# Nanobody mutations against an Aspergillus CENP-V/GFA domain-containing protein

The target was a CENP-V/GFA domain-containing protein from Aspergillus.

Target sequence: MSDEKSYTASCHCGNVKLSFSKSPPIEEGDVVSCNCSICHINGYMLTFVPTSKVTFEMDKDAVSGYRFASRNYPHYFCRTCGTSMYAQADLPGKEDQPTGINVRAIQGIDIKSLKVREYDGKNLL

Starting nanobody, numbered sequentially like the target: EVQLVESGGGLVQAGGFLRLSCELRGSSEFFLMHAWFRQAPGKEREFVAGMFLGPHYAEFVKGRFTISRDNAKSTVYLQMSSLKPEDTAIYFCARATRVVNLRNSNEYDYWGRGTQVTVSS

Predicted structure:
């Protein structure tokens, strides 16, 4: 029997919103802090969910994506306020790849209570 | 209960091709990380290929193998080409629901029983 918890995330200005459910809840597992340059610069702490389980509430032009080198995992941010929101696959067959959600944008989550796993993305990926 | 079932192994001549499959049975859980490892007699289990934020390969693969997925069948593949006698081993698939070191076999919680690949000269 698995616990499940629902979450909402929003950029600072409110133009980009998303919701998802996760089992087990984010608070019961690790969030990822990756040492790759984009994650380091933006301070991302990521949780991962199936892309199909993420629901967006935003205009189609509300986000901009940044592709780092030849990676197929663009990082998206609000075009208006710059809030880093999520990373999502842009690969052939991408539908089953996870979406990484920046937990700092999740409403009501206690960031300081989260268990952080440091991940050496530069050397292991 | 989670069950990973490998298939597609066998005997092939050097330079040949094989496609290994790893089917998930008995679960609807989302698996975040997927990997193939291999083990030759008397040697340690070693990383071959993995899928997390795209595909990743051990150095010895040198472009000869490709990992891929088929969502509809809950199946992960390892397409092997230009096979060498040194590739002879039991190949195991592994999966994790959480972030682990992709290349560290000790961190994976779910394993198949393995499929034998034998490459003759």
């Amino acid at each position: 029997m698995s616990d499940e918890k629902s979450y909402t995330a929003s950029c600072h200005c409110g133009n980009v919103k998303l919701s998802f459910s996760k089992s087990p809840p984010i608070e019961e597992g690790d969030v990822v802090s990756c040492n790759c340059s984009i994650c380091h610069i933006n301070g991302y702490m990521l949780t991962f969910v199936p892309t199909s389980k993420v629901t967006f509430e935003m205009d189609k032009d509300a986000v901009s994506g940044y592709r780092f080198a030849s990676r197929n995992y663009p990082h998206y941010f609000c075009r208006t306020c710059g809030t880093s929101m999520y990373a999502q696959a842009d690969l052939p067959g991408k539908e089953d790849q996870p979406t990484g959600i920046n937990v700092r944008a999740i409403q009501g989550i206690d960031i300081k209570s989260l268990k952080v796993r440091e991940y050496d993305g530069k050397n292991l990926l | 209960e989670v069950q990973l079932v490998e298939s597609g192994g066998g005997l092939v001549q050097a330079g040949g091709f094989l496609r290994l499959s790893c089917e998930l049975r008995g679960s609807s859980e989302f698996f975040l990380m997927h990997a193939w490892f291999r083990q030759a007699p008397g040697k340690e289990r070693e990383f071959v290929a993995g899928m997390f934020l795209g595909p990743h390969y051990a150095e010895f693969v040198k472009g000869r193998f490709t990992i891929s997925r088929d969502n509809a069948k809950s199946t992960v593949y390892l397409q092997m080409s230009s096979l060498k006698p040194e590739d002879t081993a039991i190949y195991f698939c592994a999966r994790a629901t959480r972030v682990v070191n992709l290349r560290n076999s000790n961190e994976y919680d779910y394993w198949g029983r393995g499929t034998q690949v034998t490459v003759s000269s």

All structures and binding effects here are model predictions, and experiments might show something different.

## CDR2 and the flanking loops

Round 1 introduced L53I into the binder's CDR2, where leucine lay against target F48 and Y73. By the model's reckoning, the variant bound about as well as the starting design, which remained the best design so far. I53 kept target Y73 and exchanged F48 for Y119 and L125, so the two similar hydrophobic side chains probably made equivalent sets of contacts.

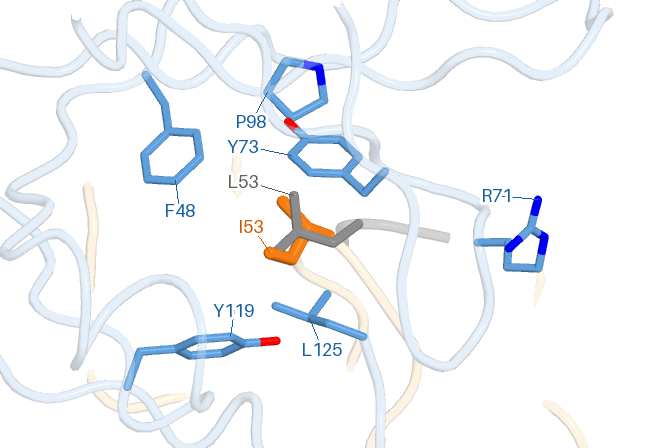
L53I (old side chain gray, new orange) with target residues in blue, including F48, Y73, Y119 and L125. Dashes in these pictures mark polar contacts in a single prediction; the text goes by what most predictions agree on, which may be fewer bonds.

Round 2 combined F30R, G54R and N101L. Binder F30 had rested on target P50 and P98, G54 had no stable contact, and N101 touched target L124. Together the mutations were a predicted setback for binding and were dropped. The binder shifted: R30 lost target P98 but bonded to S52 and D96, R54 hydrogen-bonded to the target's L125 backbone, and L101 met target Y119. The new polar bonds apparently did not compensate, though no single mutation could be blamed.

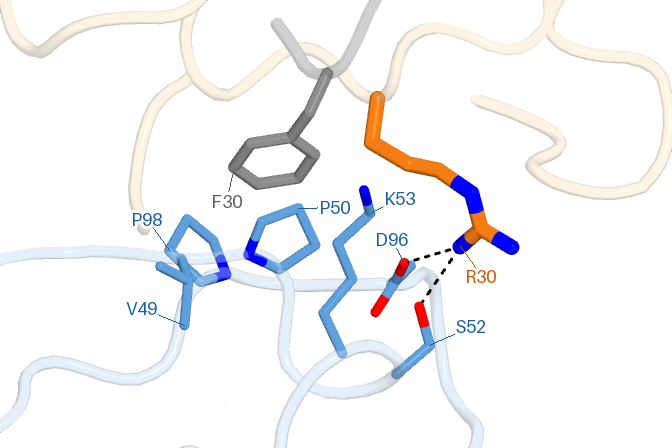
F30R with target P50, S52, D96 and P98.

Round 3 made G54L, P55D and Y108W, at positions with no lasting target contact. These left the nanobody a stronger predicted binder, and all were carried forward in the new best design so far. L54 packed against target N72, D55 formed a salt bridge with target K94, and binder L53 gained target P98 and a backbone hydrogen bond to Q97. W108 made no stable contact. The added CDR2 packing and charge pairing were plausible causes, but this round did not separate the mutations.

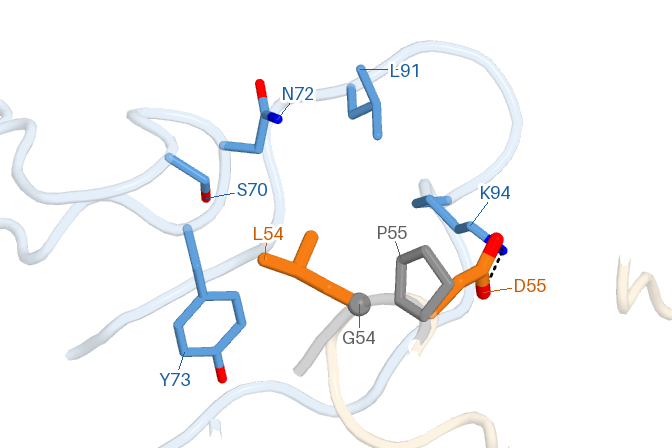
G54L and P55D with target N72, Y73, L91 and K94.

Round 4 tested M51N, D55E and L102Y. Binder M51 had leaned on target Q97, D55 paired with target K94, and L102 grazed target Y119 and L124. The predicted effect was weaker binding, and the set was discarded. N51 hydrogen-bonded to Q97, E55 kept the salt bridge, and Y102 packed against L124. These reasonable-looking contacts did not explain the decline.

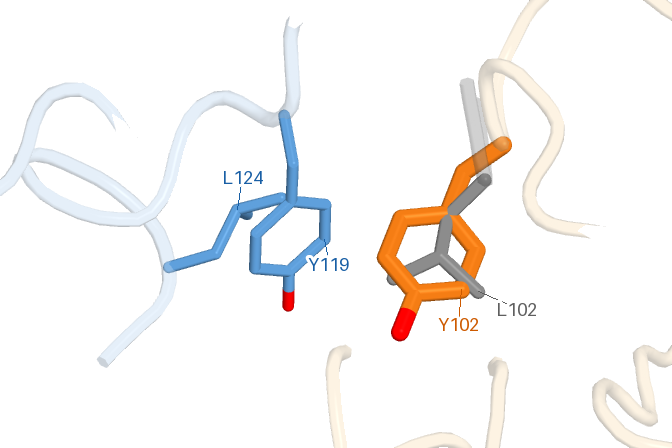
L102Y with target Y119 and L124.

## CDR3 positions 101 and 102

Round 5 tested N101L alone, where asparagine now only brushed target R117, Y119 and L124. By the model's reckoning, the variant was a weaker binder than the best design so far and was set aside. L101 made only glancing contact with target R117 and E118, while binder F30 lost target V49 and binder L54 lost N72. A hydrophobic side chain probably had little to gain beside these charged residues.

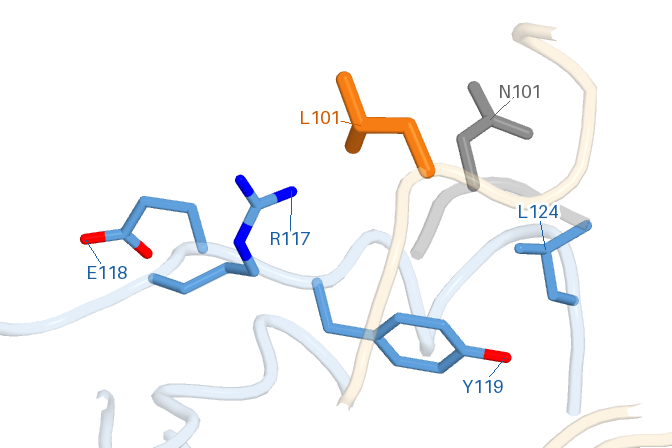
N101L with target R117, E118, Y119 and L124.

Round 6 made L102P, replacing the leucine at the edge of target Y119 and L124. The mutation was a setback for predicted binding and was not kept. P102 packed against L124, but binder F30 lost target V49. Proline restricts the backbone and may have strained CDR3.

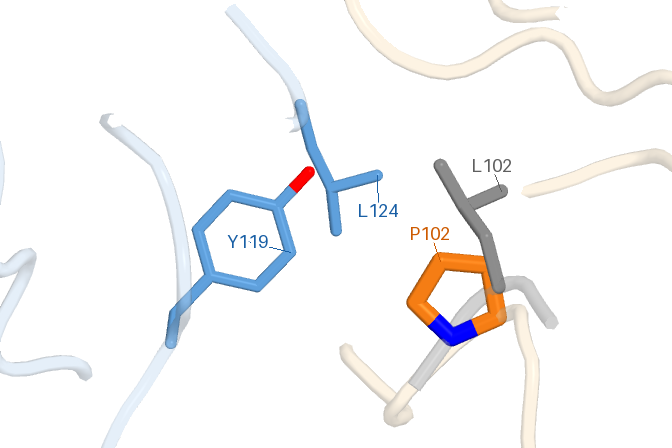
L102P with target Y119 and L124.

Round 7 made N101D, at the asparagine that lightly touched target R117, Y119 and L124. It left the nanobody a stronger binder in the model and joined the best design so far. D101 only skimmed R117 and Y119, with no salt bridge. Longer-range attraction to the positive R117 could explain why aspartate outperformed both asparagine and leucine.

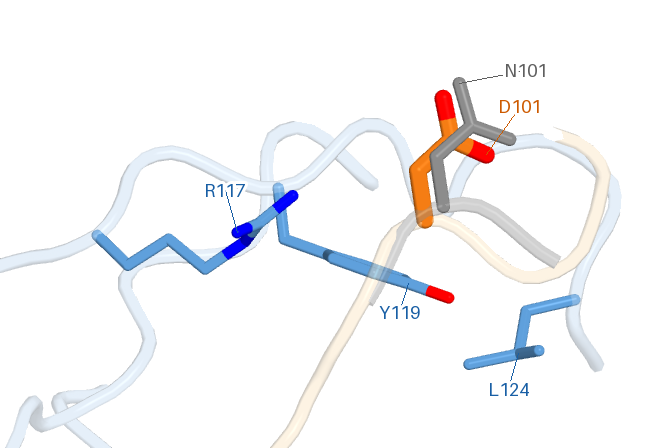
N101D with target R117, Y119 and L124.

## CDR1 and the adjoining loops

Round 8 introduced F30W, where phenylalanine covered target P50 and P98. The computed effect was weaker binding, so F30 stayed. W30 kept both prolines and added target V49 and a hydrogen bond to the D96 backbone. However, binder M51 and L53 lost their contacts with target Q97, and framework R69 lost its salt bridge to D96. The larger ring probably disturbed the fit along this target loop.

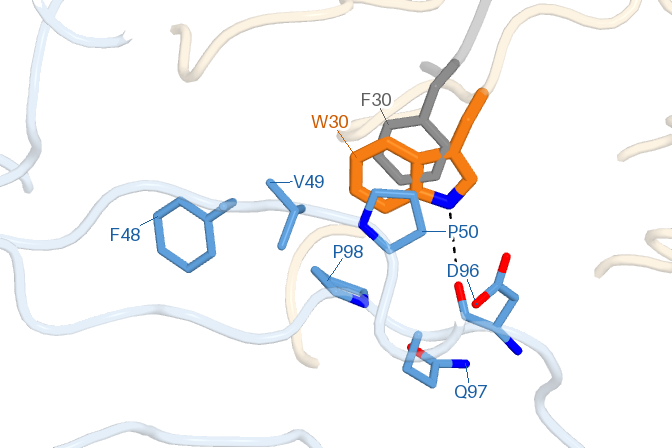
F30W with target V49, P50, D96, Q97 and P98.

Round 9 combined L54G, H56Y and D109K. Binder L54 had contacted target N72 and L125, H56 lay on target L124, and D109 had no stable contact. By the model's reckoning, the variant was a much weaker binder than the best design so far and was rejected. The binder repositioned, with G54 scarcely reaching target Y73, Y56 lying on target Y119 and L124, and K109 making no lasting contact. Removing the leucine was a plausible cause, not isolated in this round.

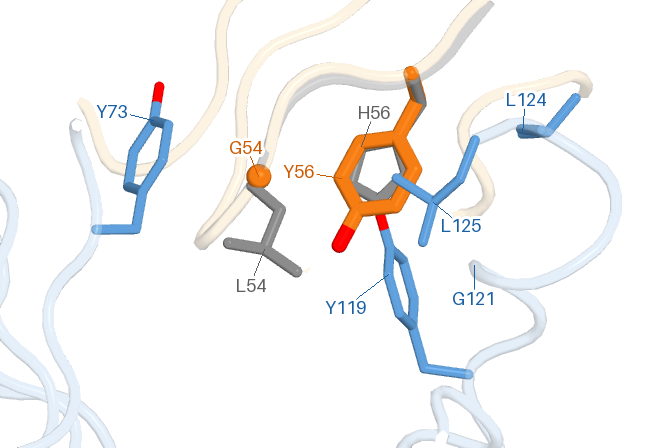
L54G and H56Y with target Y73, Y119, L124 and L125, the old binder overlaid on the new pose.

Round 10 made L32A, L53S and D101N. Binder L32 and L53 had both packed against target F48 and P98, with L53 also reaching Y73, Q97 and L125, while D101 sat near target R117 and Y119. The combination was a large predicted setback and was dropped. The model could not place this binder reliably, so new contacts could not be assessed. Shortening both leucines while removing the negative charge probably stripped away too much.

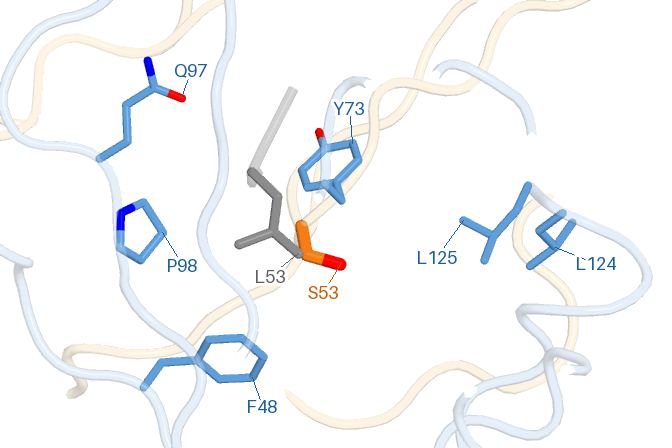
L53S with target F48, Y73, Q97, P98 and L125.

Round 11 tested L32Y, at the leucine against target F48 and P98. It left the nanobody a weaker predicted binder and was not retained. Y32 kept both contacts and hydrogen-bonded to target K22 and the F48 backbone, but binder L53 lost target L125. The ring may have been too bulky for this site despite its added bonds.

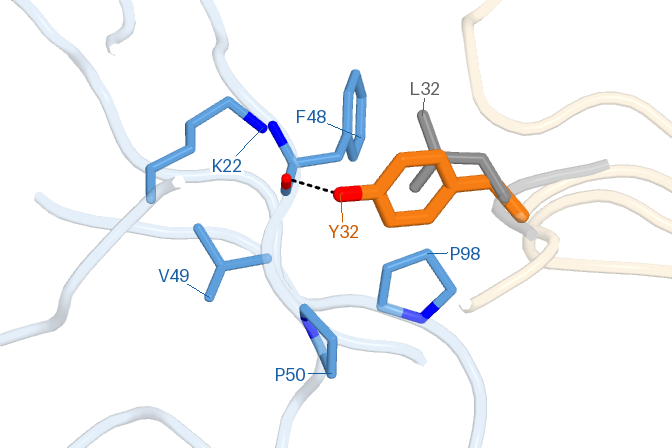
L32Y with target K22, F48 and P98.

Round 12 made M33F, where methionine only grazed target Y119. The predicted effect was much weaker binding, and M33 stayed. F33 had no stable target contact, yet the binder moved: M51 and L53 lost their hold on target Q97, and F52 traded target L124 for Y119. The effect was probably indirect, with the rigid ring altering how the binder's loops were supported.

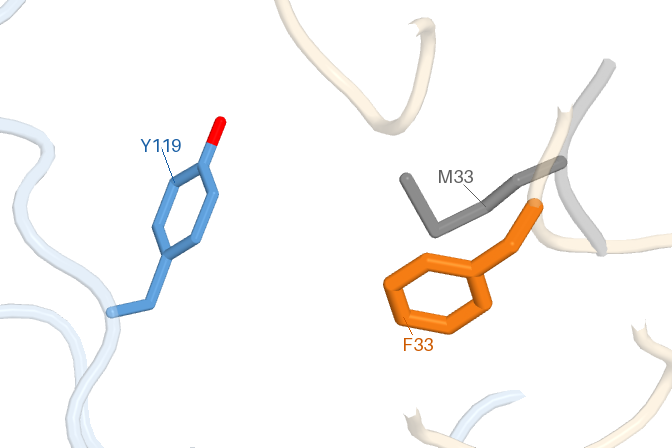
M33F with target Y119.

## Side chains of CDR3, CDR2 and CDR1

Round 13 introduced L102N, replacing a leucine in marginal contact with target Y119. By the model's reckoning, the variant bound far more weakly than the best design so far and was discarded. N102 just reached target L124, and the binder shifted, losing contacts with target Q97 and P98. Since proline had also fared worse, leucine may have helped shape CDR3, although its own target contacts explained little.

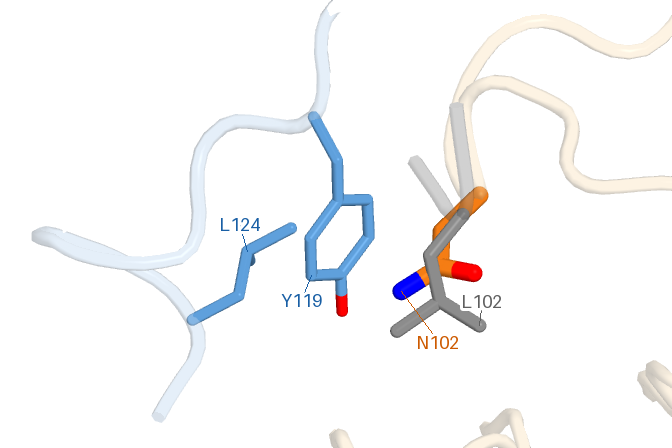
L102N with target Y119 and L124.

Round 14 made D55N, at the aspartate paired with target K94. This was a setback for modelled binding, so D55 stayed. N55 held no lasting contact, and the binder's position changed, with L53 losing target Q97 and P98. Because asparagine is close to aspartate in size, the lost charge was the likely reason.

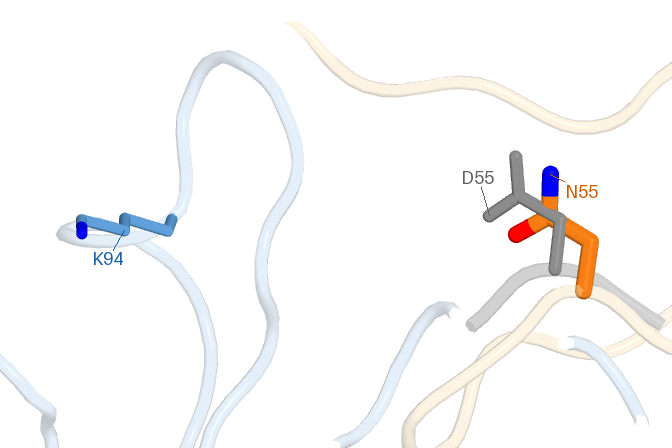
D55N with target K94.

Round 15 tested L54G alone, where leucine packed against target N72 and L125. It left the nanobody a much weaker predicted binder and was dropped. G54 merely brushed target Y73 and L125, and the binder shifted, with M51 and L53 losing target Q97 and F52 losing target L124. This mutation alone could therefore account for a decline like that in round 9, through lost packing or added flexibility.

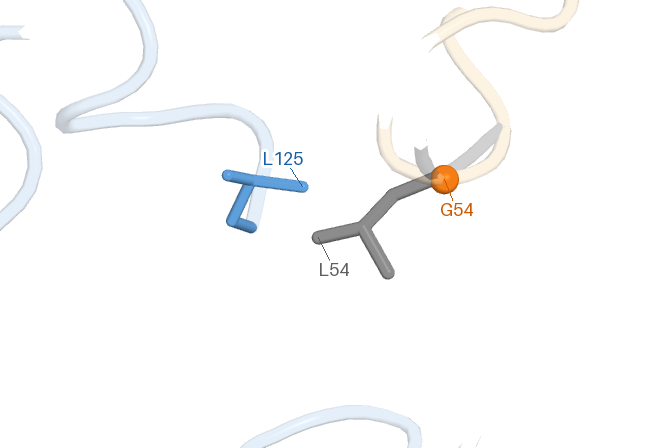
L54G with target L125, the old binder overlaid on the new pose.

Round 16 made L53A, at the leucine contacting target F48, Y73, P98 and L125. The modelled effect was weaker binding, and L53 stayed. A53 kept Y73 and the backbone hydrogen bond to target Q97 but lost the rest. Given the earlier tolerance of isoleucine, the site appeared to need hydrophobic bulk more than leucine's exact shape.

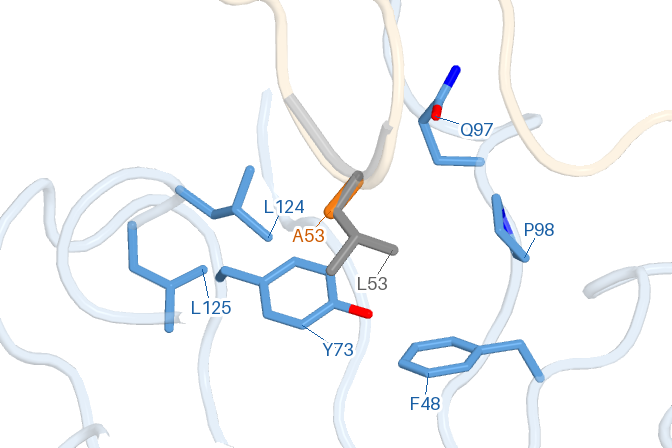
L53A with target F48, Y73, Q97, P98 and L125.

Round 17 introduced L54A, again replacing the leucine against target N72 and L125. By the model's reckoning, the variant was a far weaker binder than the best design so far and was rejected. A54 made no stable contact, and the binder lost the same Q97 and L124 contacts as with glycine. Missing side-chain bulk thus seemed a better explanation than glycine's flexibility.

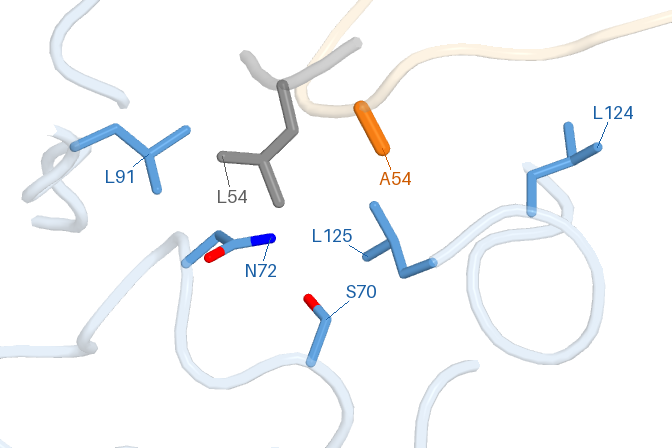
L54A with target N72, L91, L124 and L125.

Round 18 made L32F, where leucine rested on target F48 and P98. The mutation was a large setback for predicted binding and was not kept. F32 retained both contacts, but binder M51 and L53 lost target Q97, and F52 lost target L124. As with tyrosine, the ring probably crowded the site; tyrosine's hydrogen bonds may have softened its penalty.

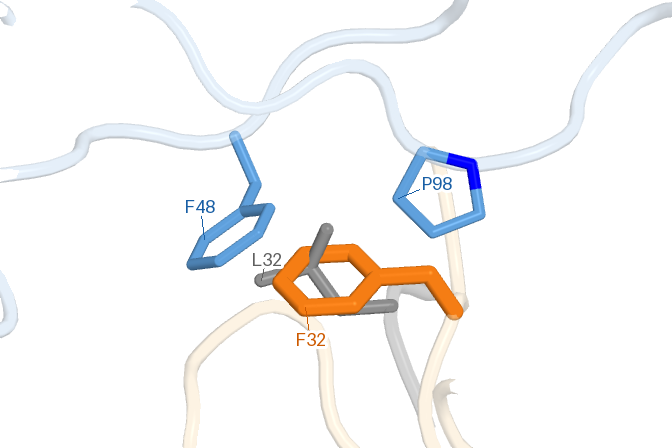
L32F with target F48 and P98.

## The interface as a whole

The best design overall came from round 7 and carried G54L, P55D, N101D and Y108W. Its interface was modelled with confidence, and it was predicted to bind far better than the start.

Final sequence: EVQLVESGGGLVQAGGFLRLSCELRGSSEFFLMHAWFRQAPGKEREFVAGMFLLDHYAEFVKGRFTISRDNAKSTVYLQMSSLKPEDTAIYFCARATRVVDLRNSNEWDYWGRGTQVTVSS

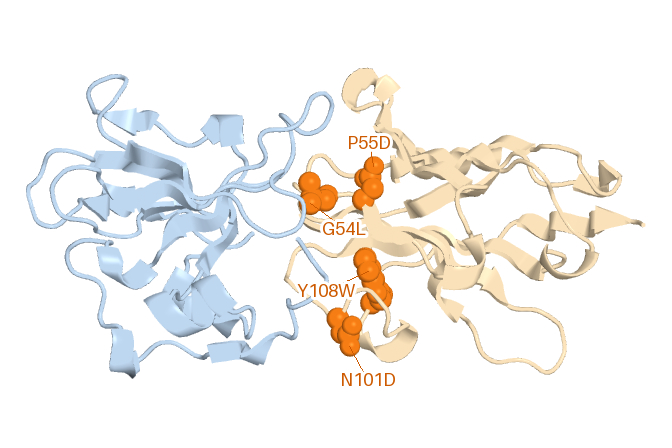
The final complex, with the target pale blue, the binder pale orange and side chains that differ from the start as orange spheres.

The predictions favored closely fitted hydrophobic side chains around target F48, P50, Y73, P98 and L125: phenylalanine at binder position 30, leucine at 32, and leucine or a comparable residue at 53. Leucine at 54, against target N72 and L125, was especially important. Binder F52 and V99 also covered F48, and M51 and the L53 backbone engaged target Q97, though F52 and V99 were never varied.

Around this patch, the predictions favored negative charge at binder position 55, facing target K94, and at 101, near target R117, which also paired with binder E107. Framework R69 and N71 held target D96. The contribution of W108 was never isolated.

The changes to avoid, according to the model, were larger rings at 30 or 32, small residues at 53 or 54, loss of the charge at 55 or 101, and replacement of M33 or L102, which mattered despite little target contact. Extra hydrogen bonds did not rescue variants that disturbed the surrounding fit.